# Side-chain replacements in a minibinder against a CENP-V/GFA protein

The target was a CENP-V/GFA domain-containing protein from Alphaproteobacteria.

Target sequence: MPKYEGGCLCGKVRFELNDDPEVAYGCHCRFCQKATGTAFRSGMRYRKENVSINDAELKIYIYTSPEHGRSLNVHFCPSCGTTVTVTTDRFPEAQVMMLGTLDDPSSIKVEMHMFADEGMKWVSFGEGDTVYGKHRLNSDGTPATPLTV

Starting binder: GGIKMTREEFREYMEEQKEILKDQPKYAEDAQDINNFMAYGPKIEDDEEFNEYVSAVDDYFMF

Predicted starting complex, target first:
């Protein structure tokens, strides 16, 4: 039996997840705000081998960053508009599943956030959350210092 | 959970990612970041800390 199940609002897209996510996080970058229409994206990174999904029901919007030309593939249900997963050509073996599409998200807690520098100022974080201004790493591969929240 | 990679497997993984990106001008910065990570990234002796570092690398390139 799968560990988690979920789908889009109308039920045409369904998925099963075989394991816990590698990481569950909030991303506050401007792309994530616009792509979701919310203050931040709550995502779960999964290796594709742990995701079973009827992706023939999904449509893909390809966003290309004007800053670096990188592309993100937004997979959504064309019948109801729900974004279900995001993939990137840079990292084809993994995908981000949208936390809010789980049937029962109650056992998954977001305790890490990225790109808080771009975040909406009214958003507060939980005690013990790890919050990064940008990436978890600097561009030279060294660990970033979390913000004091 | 899940099984994490060894340091050698990580190096191979990074080289494979760079191979995917080579010859594509729109990913030139990503390939350079991979080179920088391999050249200047921290040397981590603790396995648990290394697993967290690999997770952070995955996130860096996922976004």
């Amino acid at each position: 039996m799968p560990k988690y199940e979920g789908g889009c609002l109308c039920g045409k897209v369904r998925f099963e997840l075989n394991d816990d996510p590698e990481v569950a996080y909030g991303c506050h970058c401007r792309f994530c705000q616009k792509a979701t229409g919310t203050a931040f994206r709550s995502g779960m990174r999964y290796r594709k081998e742990n995701v079973s999904i009827n992706d023939a029901e999904l449509k893909i919007y390809i966003y290309t960053s004007p800053e670096h030309g990188r592309s993100l593939n937004v997979h959504f249900c064309p019948s109801c508009g729900t974004t279900v997963t995001v993939t990137t050509d840079r990292f084809p073996e993994a995908q981000v599943m949208m936390l809010g599409t789980l049937d029962d998200p109650s056992s998954i807690k977001v305790e890490m956030h990225m790109f808080a520098d771009e975040g909406m100022k009214w958003v507060s974080f939980g005690e013990g959350d790890t919050v990064y201004g940008k990436h978890r790493l600097n561009s030279d591969g060294t660990p970033a210092t979390p913000l004091t929240v | 959970g899940g099984i994490k990679m060894t340091r050698e497997e990580f190096r191979e993984y990074m080289e494979e990612q760079k191979e995917i990106l080579k010859d594509q001008p729109k990913y030139a910065e990503d390939a350079q970041d991979i080179n920088n990570f391999m050249a200047y990234g921290p040397k981590i002796e603790d396995d648990e800390e290394f697993n967290e570092y690999v997770s952070a690398v995955d996130d860096y390139f996922m976004f």

All structures and binding effects here were inferred by computation, not measured.

## Helix 3 and its neighbours

The first candidate changed binder glutamate 29 to aspartate, phenylalanine 37 to tyrosine and aspartate 59 to valine. Glu29 had no regular partner, Phe37 lay on the target's Leu137–Gly141 loop, and Asp59 formed salt bridges with target Arg45 and Arg136. It underperformed the start in silico, so the start remained the reference, the design to beat. Val59 met target Val23 and Met114, but both bridges disappeared, along with nearby polar bonds, which may explain the decline.

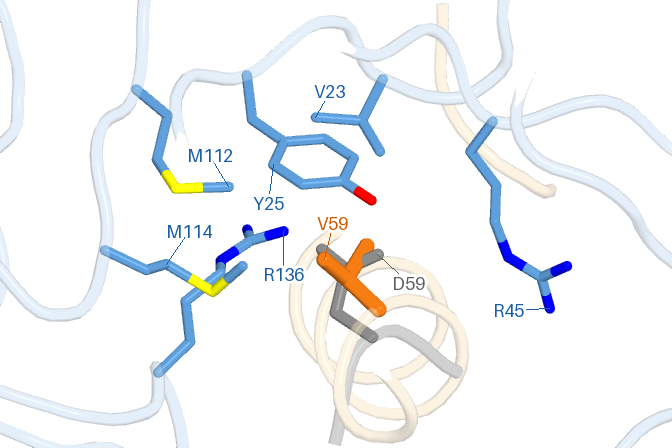
Aspartate 59 to valine, with the old side chain gray, the new one orange, and target residues including Arg45, Met114 and Arg136 blue. In every panel, a dashed line is a polar contact in that particular model; the text counts only contacts that most of the models share.

Next came tyrosine 27 to asparagine, at a contact with target Arg90, and aspartate 59 to tryptophan, at the same two bridges. Predicted binding was essentially unchanged. Asn27 lost contact and the binder shifted, while Trp59 covered target Val23, Tyr25, Arg45 and Met114, perhaps compensating through buried surface.

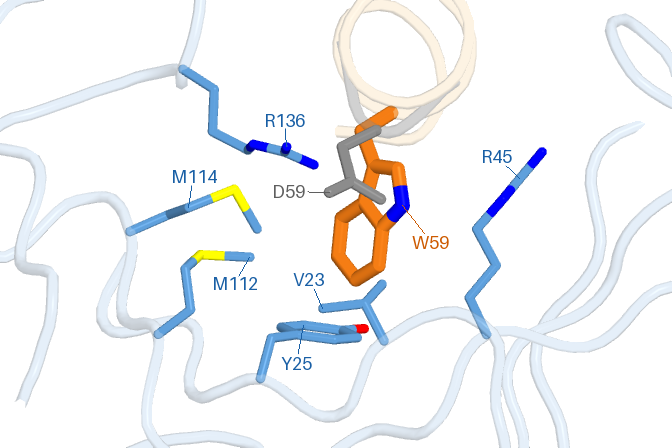
Aspartate 59 to tryptophan beside target Val23, Tyr25, Arg45 and Met114.

Changing glutamate 52 to proline replaced a salt-bridge partner of target Arg136. This was predicted to be severely damaging. The binder could not be placed reliably; proline, lacking an amide hydrogen, probably disrupted helix 3 as well as removing the charge.

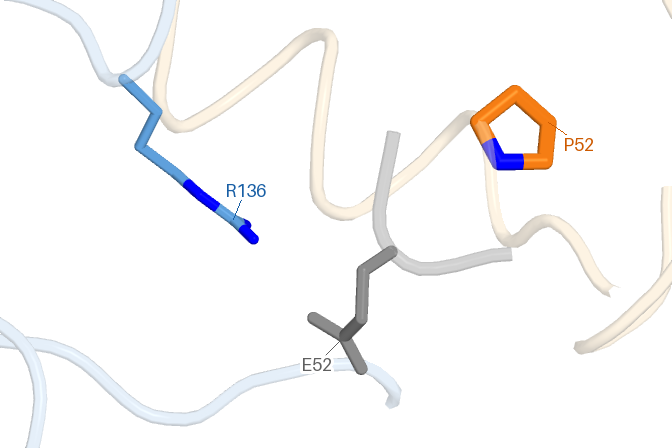
Glutamate 52 to proline, overlaid on the earlier pose beside target Arg136.

The binder's Asp58 paired with target Arg47 and touched Arg45 and Phe91, but sat near the target's like-charged Glu22. Changing aspartate 58 to phenylalanine was predicted to be tolerated, without gain. The ring only grazed the arginines, so lost attraction may have balanced relieved repulsion.

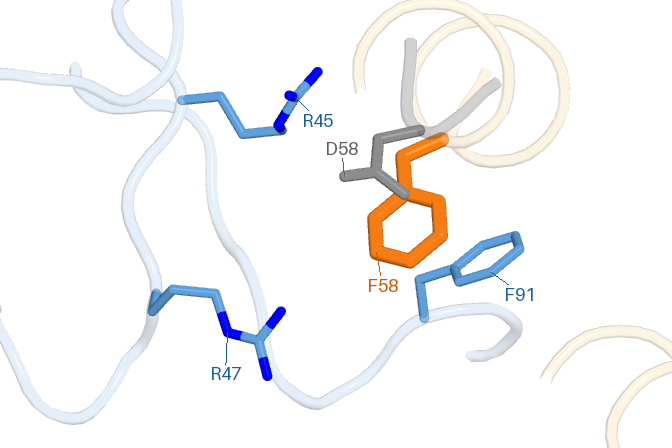
Aspartate 58 to phenylalanine near target Arg45, Arg47 and Phe91.

Aspartate 59 to threonine, again at the arginine bridges, accompanied methionine 62 to tyrosine, whose old side chain nestled among target Thr87, Thr88, Phe91 and Ala94 through Val96. Predicted binding was reduced. Tyr62 hydrogen-bonded to the target backbone but packed less widely, and Thr59 kept only target Met114. Either loss could have been responsible.

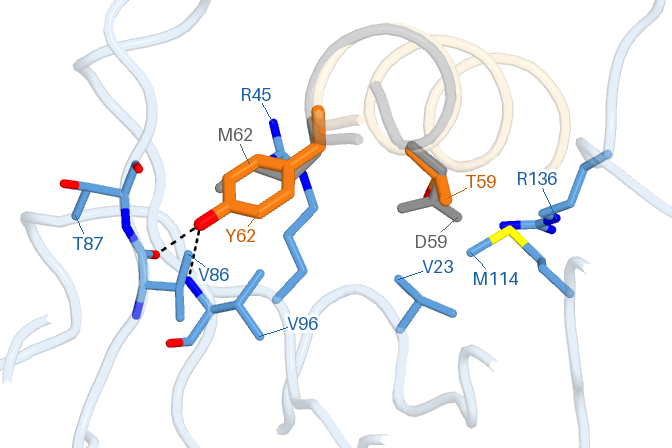
Methionine 62 to tyrosine and aspartate 59 to threonine, with target Val86, Thr87, Val96 and Met114.

## Around the target's Leu137 and Arg90 loops

Another candidate combined glutamate 29 to histidine, off the interface, with phenylalanine 37 to threonine, on the target's Leu137 loop. By the model, it was less likely to bind. His29 found no partner and Thr37 reached only target Gly141, suggesting that the smaller side chain covered the loop poorly.

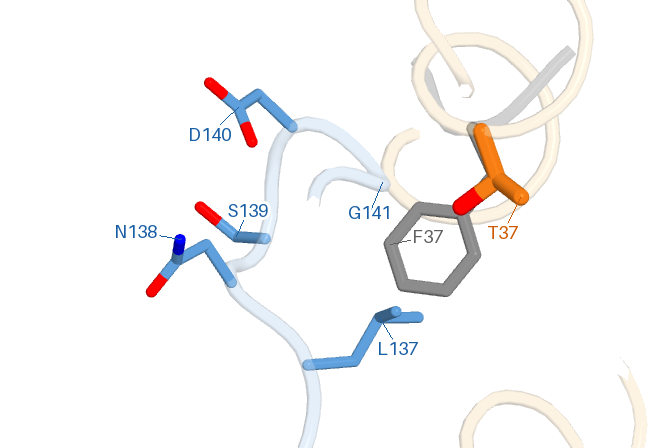
Phenylalanine 37 to threonine against target Leu137 through Gly141.

The binder's Tyr60 rested on target His135 and Leu137. Changing tyrosine 60 to glutamate was predicted to destabilize the complex greatly. No dependable binding geometry emerged; a carboxylate presumably could not substitute for the ring's packing.

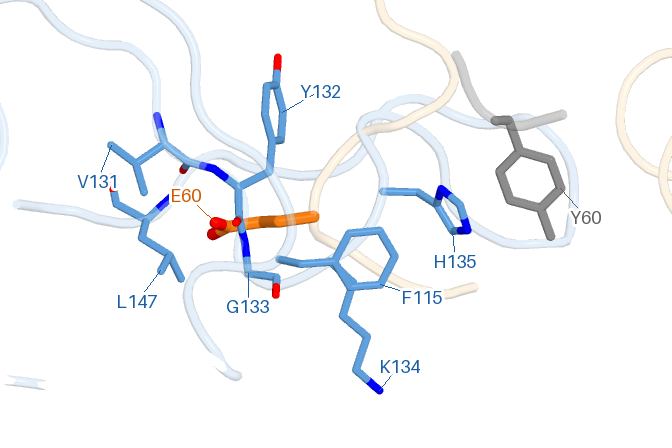
Tyrosine 60 to glutamate, overlaid on the earlier pose near target Phe115, Tyr132 and His135.

Tyrosine 27 to phenylalanine altered the ring on target Arg90, while aspartate 58 to alanine removed the partner of target Arg47. The pair performed much like the reference in silico. Phe27 touched target Arg70 and Arg90, and Ala58 retained target Phe91, again suggesting that the charge at 58 was dispensable.

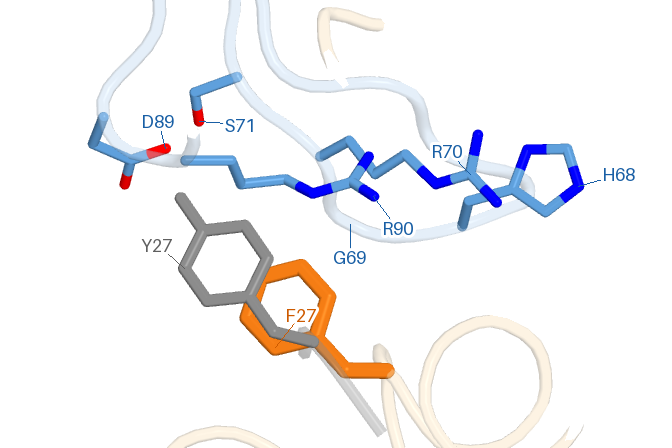
Tyrosine 27 to phenylalanine near target Arg70 and Arg90.

In helix 2, proline 42 to alanine replaced a residue that just brushed target Gly141, Thr142 and Pro143. This candidate outperformed the start in silico and became the reference. Ala42 made no lasting contact, but binder Asn36 took over from Phe37 at target Ser139 and Asp140. The benefit was plausibly indirect, through a more regular helix.

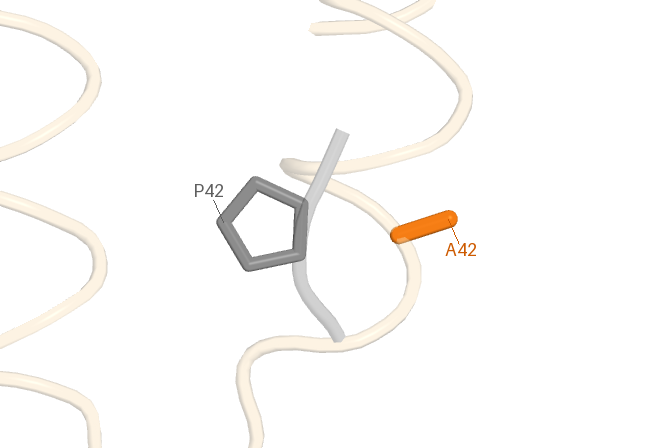
Proline 42 to alanine, with the old binder overlaid on the new pose and no target residue close enough to draw.

Alanine 56 to arginine enlarged a side chain lying against target Arg136 and Leu137. Predicted binding hardly moved. Arg56 hydrogen-bonded to the backbone of target Arg136, a gain possibly cancelled by their neighbouring positive charges.

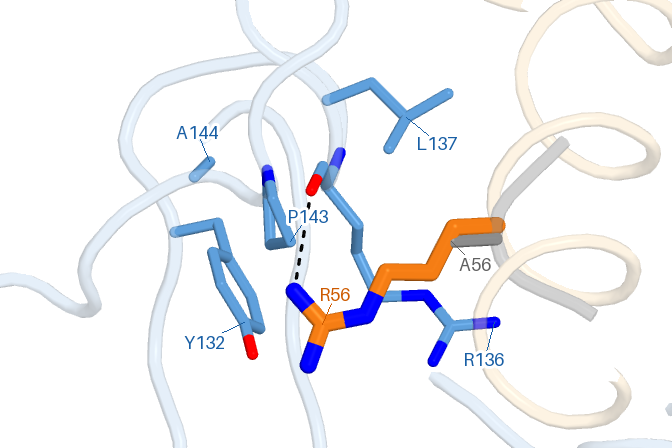
Alanine 56 to arginine beside target Arg136 and Leu137.

## The target's Phe91 patch and the binder's N-terminus

Tyrosine 13 to glutamate and phenylalanine 61 to leucine replaced two rings touching target Phe91, the latter also touching target Arg90. Together they were predicted to be advantageous, and both were carried forward. Each still contacted Phe91, and Glu13 formed a salt bridge with target Arg47 despite approaching target Glu93. That bridge may have helped, although neither replacement was tested alone.

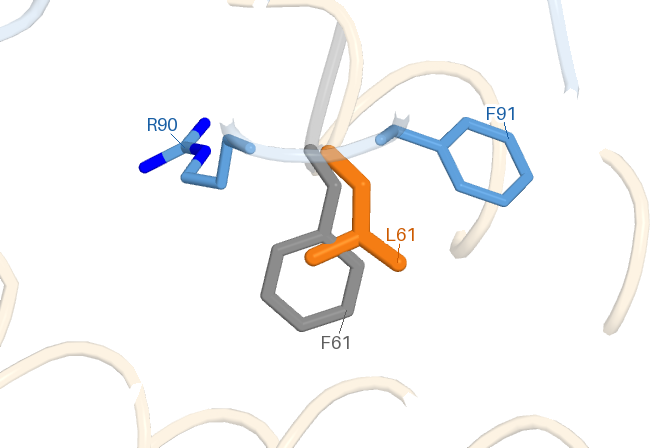
Phenylalanine 61 to leucine beside target Arg90 and Phe91.

Isoleucine 3 to valine trimmed a binder residue that had no consistent partner in this reference. Predicted binding stayed level, and Val3 likewise remained free of the target.

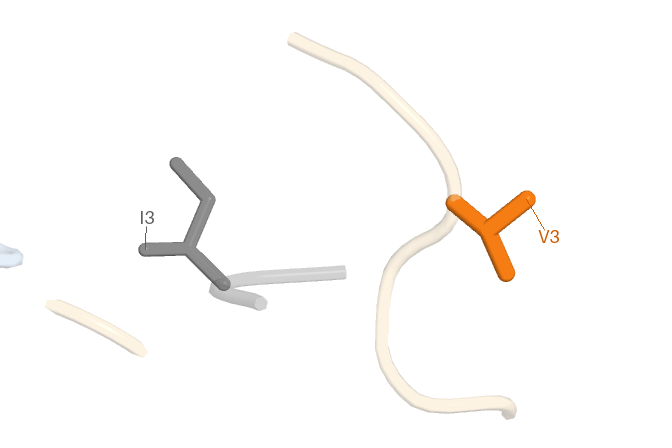
Isoleucine 3 to valine, with the old binder overlaid on the new pose and no target residue within drawing range.

Glycine 2 to methionine added a side chain at the equally unengaged position next door. The replacement was predicted to be tolerated but was not kept. Met2 found no partner, and new bonds from binder Lys26 and Tyr27 to target Asp89 brought no evident benefit.

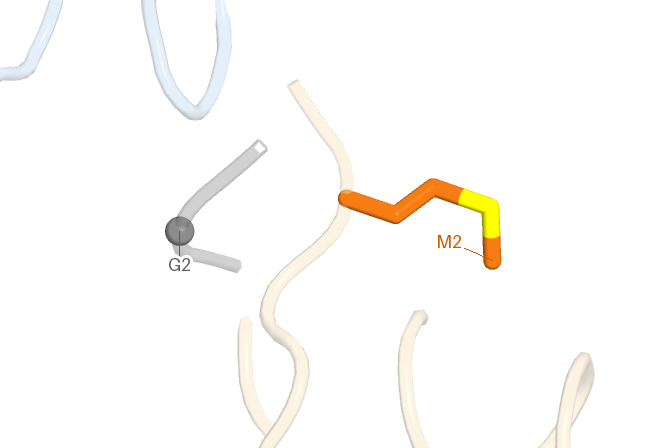
Glycine 2 to methionine, with the old binder overlaid on the new pose and no target residue near enough to show.

Leucine 21 to histidine, against target Arg90, was then combined with aspartate 58 to phenylalanine, where the acid now bridged target Arg45 and Arg47. Predicted binding improved, making this the reference. His21 stayed on target Arg90, which gained a hydrogen bond from binder Gln17, and Phe58 lay against target Phe91. Since Phe58 alone had earlier been neutral, the gain may have depended on His21 or on the changed surroundings.

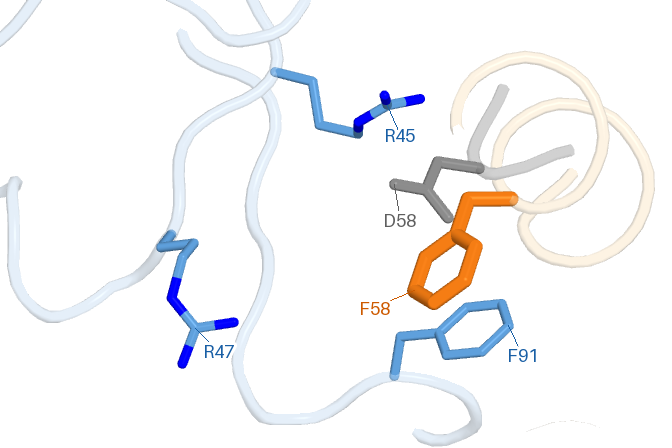
Aspartate 58 to phenylalanine with target Arg45, Arg47 and Phe91.

## The end of helix 3

Aspartate 59 to serine removed the acid between target Arg45 and Arg136. By the model, binding was about as likely as before. Ser59 hydrogen-bonded to target Arg136, so the salt bridges appeared nonessential. The earlier valine and threonine might instead have suffered from their beta-branching, which helices accommodate poorly.

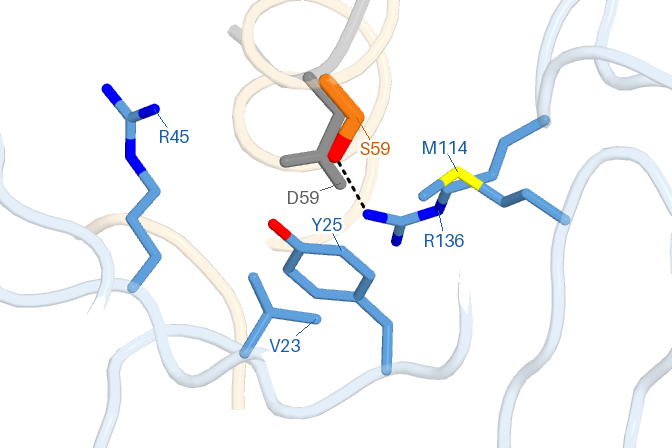
Aspartate 59 to serine near target Tyr25, Arg45 and Arg136.

Aspartate 59 to tryptophan returned at that site alongside leucine 61 to aspartate; the leucine had leaned on target Arg90 and Phe91. This candidate underperformed the reference by a wide margin in silico. Trp59 touched target Val23 and Arg45, while Asp61 lost the leucine's packing and made a backbone hydrogen bond to target His135. Tryptophan had been tolerated in another combination, making a charge at this hydrophobic contact the likelier, though unproven, cause.

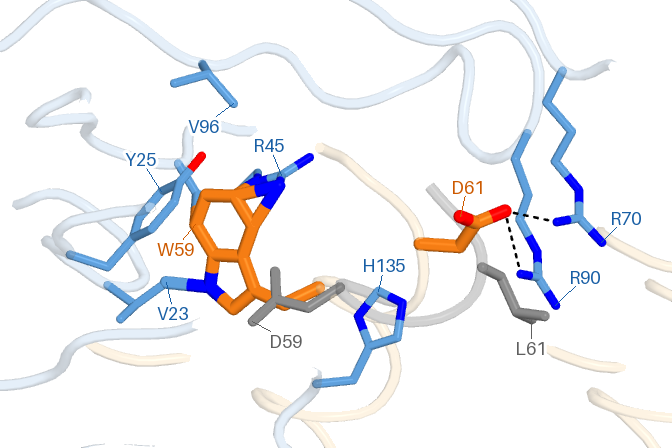
Aspartate 59 to tryptophan and leucine 61 to aspartate, with target Val23, Arg45, Arg90 and His135.

Aspartate 30 to glutamate lengthened the acid bridging target Arg70 and Arg90, and leucine 61 to methionine altered the contact with target Arg90 and Phe91. The pair was predicted to destabilize the complex. Of those target residues, Glu30 kept only Arg90 and Met61 only Phe91, while binder Gln17 lost contacts with both. Either longer side chain could have disturbed the local fit.

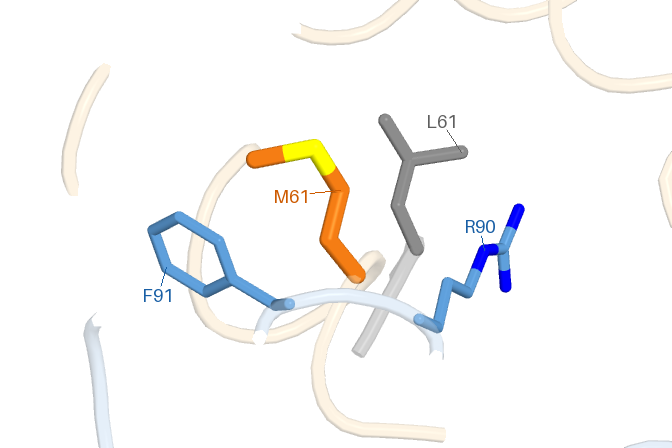
Leucine 61 to methionine beside target Arg90 and Phe91.

## The binder's N-terminus and helix 2

By now, binder Gly2 formed a backbone hydrogen bond with target Glu22. Changing glycine 2 to tyrosine left predicted binding about the same. The bond persisted, as might be expected of one that used neither side chain.

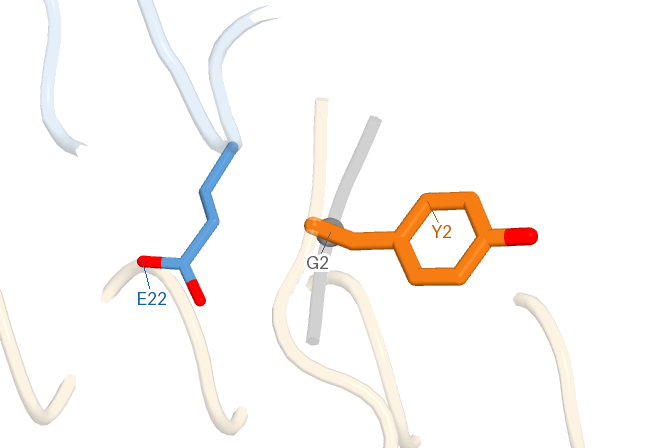
Glycine 2 to tyrosine beside target Glu22.

Isoleucine 3 to valine was combined with aspartate 33 to threonine and asparagine 35 to glutamate. Ile3 now touched target Glu22, Asp33 skimmed target Ser139, and Asn35 had no regular partner. The combination was predicted to stabilize the complex and was kept. Val3 stayed on target Glu22, Thr33 settled against target Ser139, and Glu35 remained free, while the binder's N-terminal backbone gained hydrogen bonds to target Asp20 and Pro21. These gains may have outweighed losses that included the bridge from binder Asp30 to target Arg70, but no single replacement could be credited.

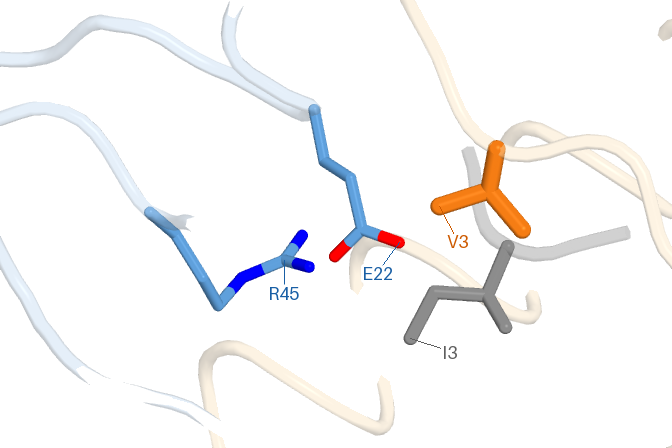
Isoleucine 3 to valine near target Glu22 and Arg45.

## The interface as a whole

That candidate was the best overall and far outperformed the start in silico, with a confidently predicted interface. It carried Val3, Glu13, His21, Thr33, Glu35, Ala42, Phe58 and Leu61.

Final binder: GGVKMTREEFREEMEEQKEIHKDQPKYAEDAQTIENFMAYGAKIEDDEEFNEYVSAVFDYLMF

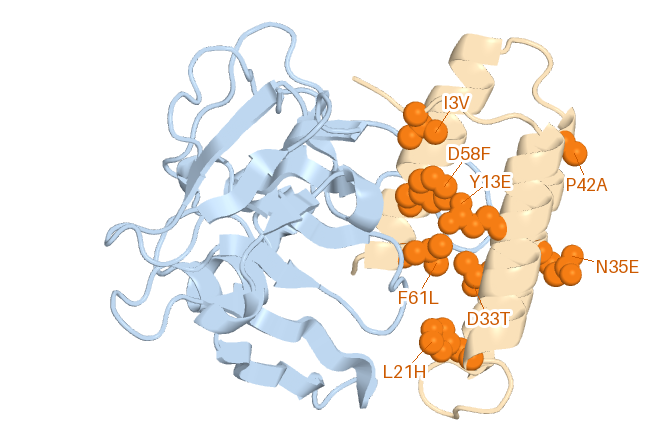
The final complex, with the target pale blue, the binder pale orange and side chains differing from the start as orange spheres.

The predictions favored a binder anchored by an unbroken helix 3, with Glu52 facing target Arg136, aromatic Tyr60 on target His135, and hydrophobic Phe58, Leu61 and Met62 around target Phe91. Position 58 was permissive, and 59 accepted serine as well as aspartate. Around this core, they favored Phe37 on target Leu137, alanine over proline at 42, Glu13 opposite target Arg47, and His21 and the short acid Asp30 at target Arg90, although several of these preferences rested on combined replacements.

The clearest things to avoid, by the model, were proline at 52 and glutamate at 60. With less certainty, the predictions also disfavored aspartate at 61, beta-branched residues at 59, tyrosine at 62, and tyrosine or threonine at 37.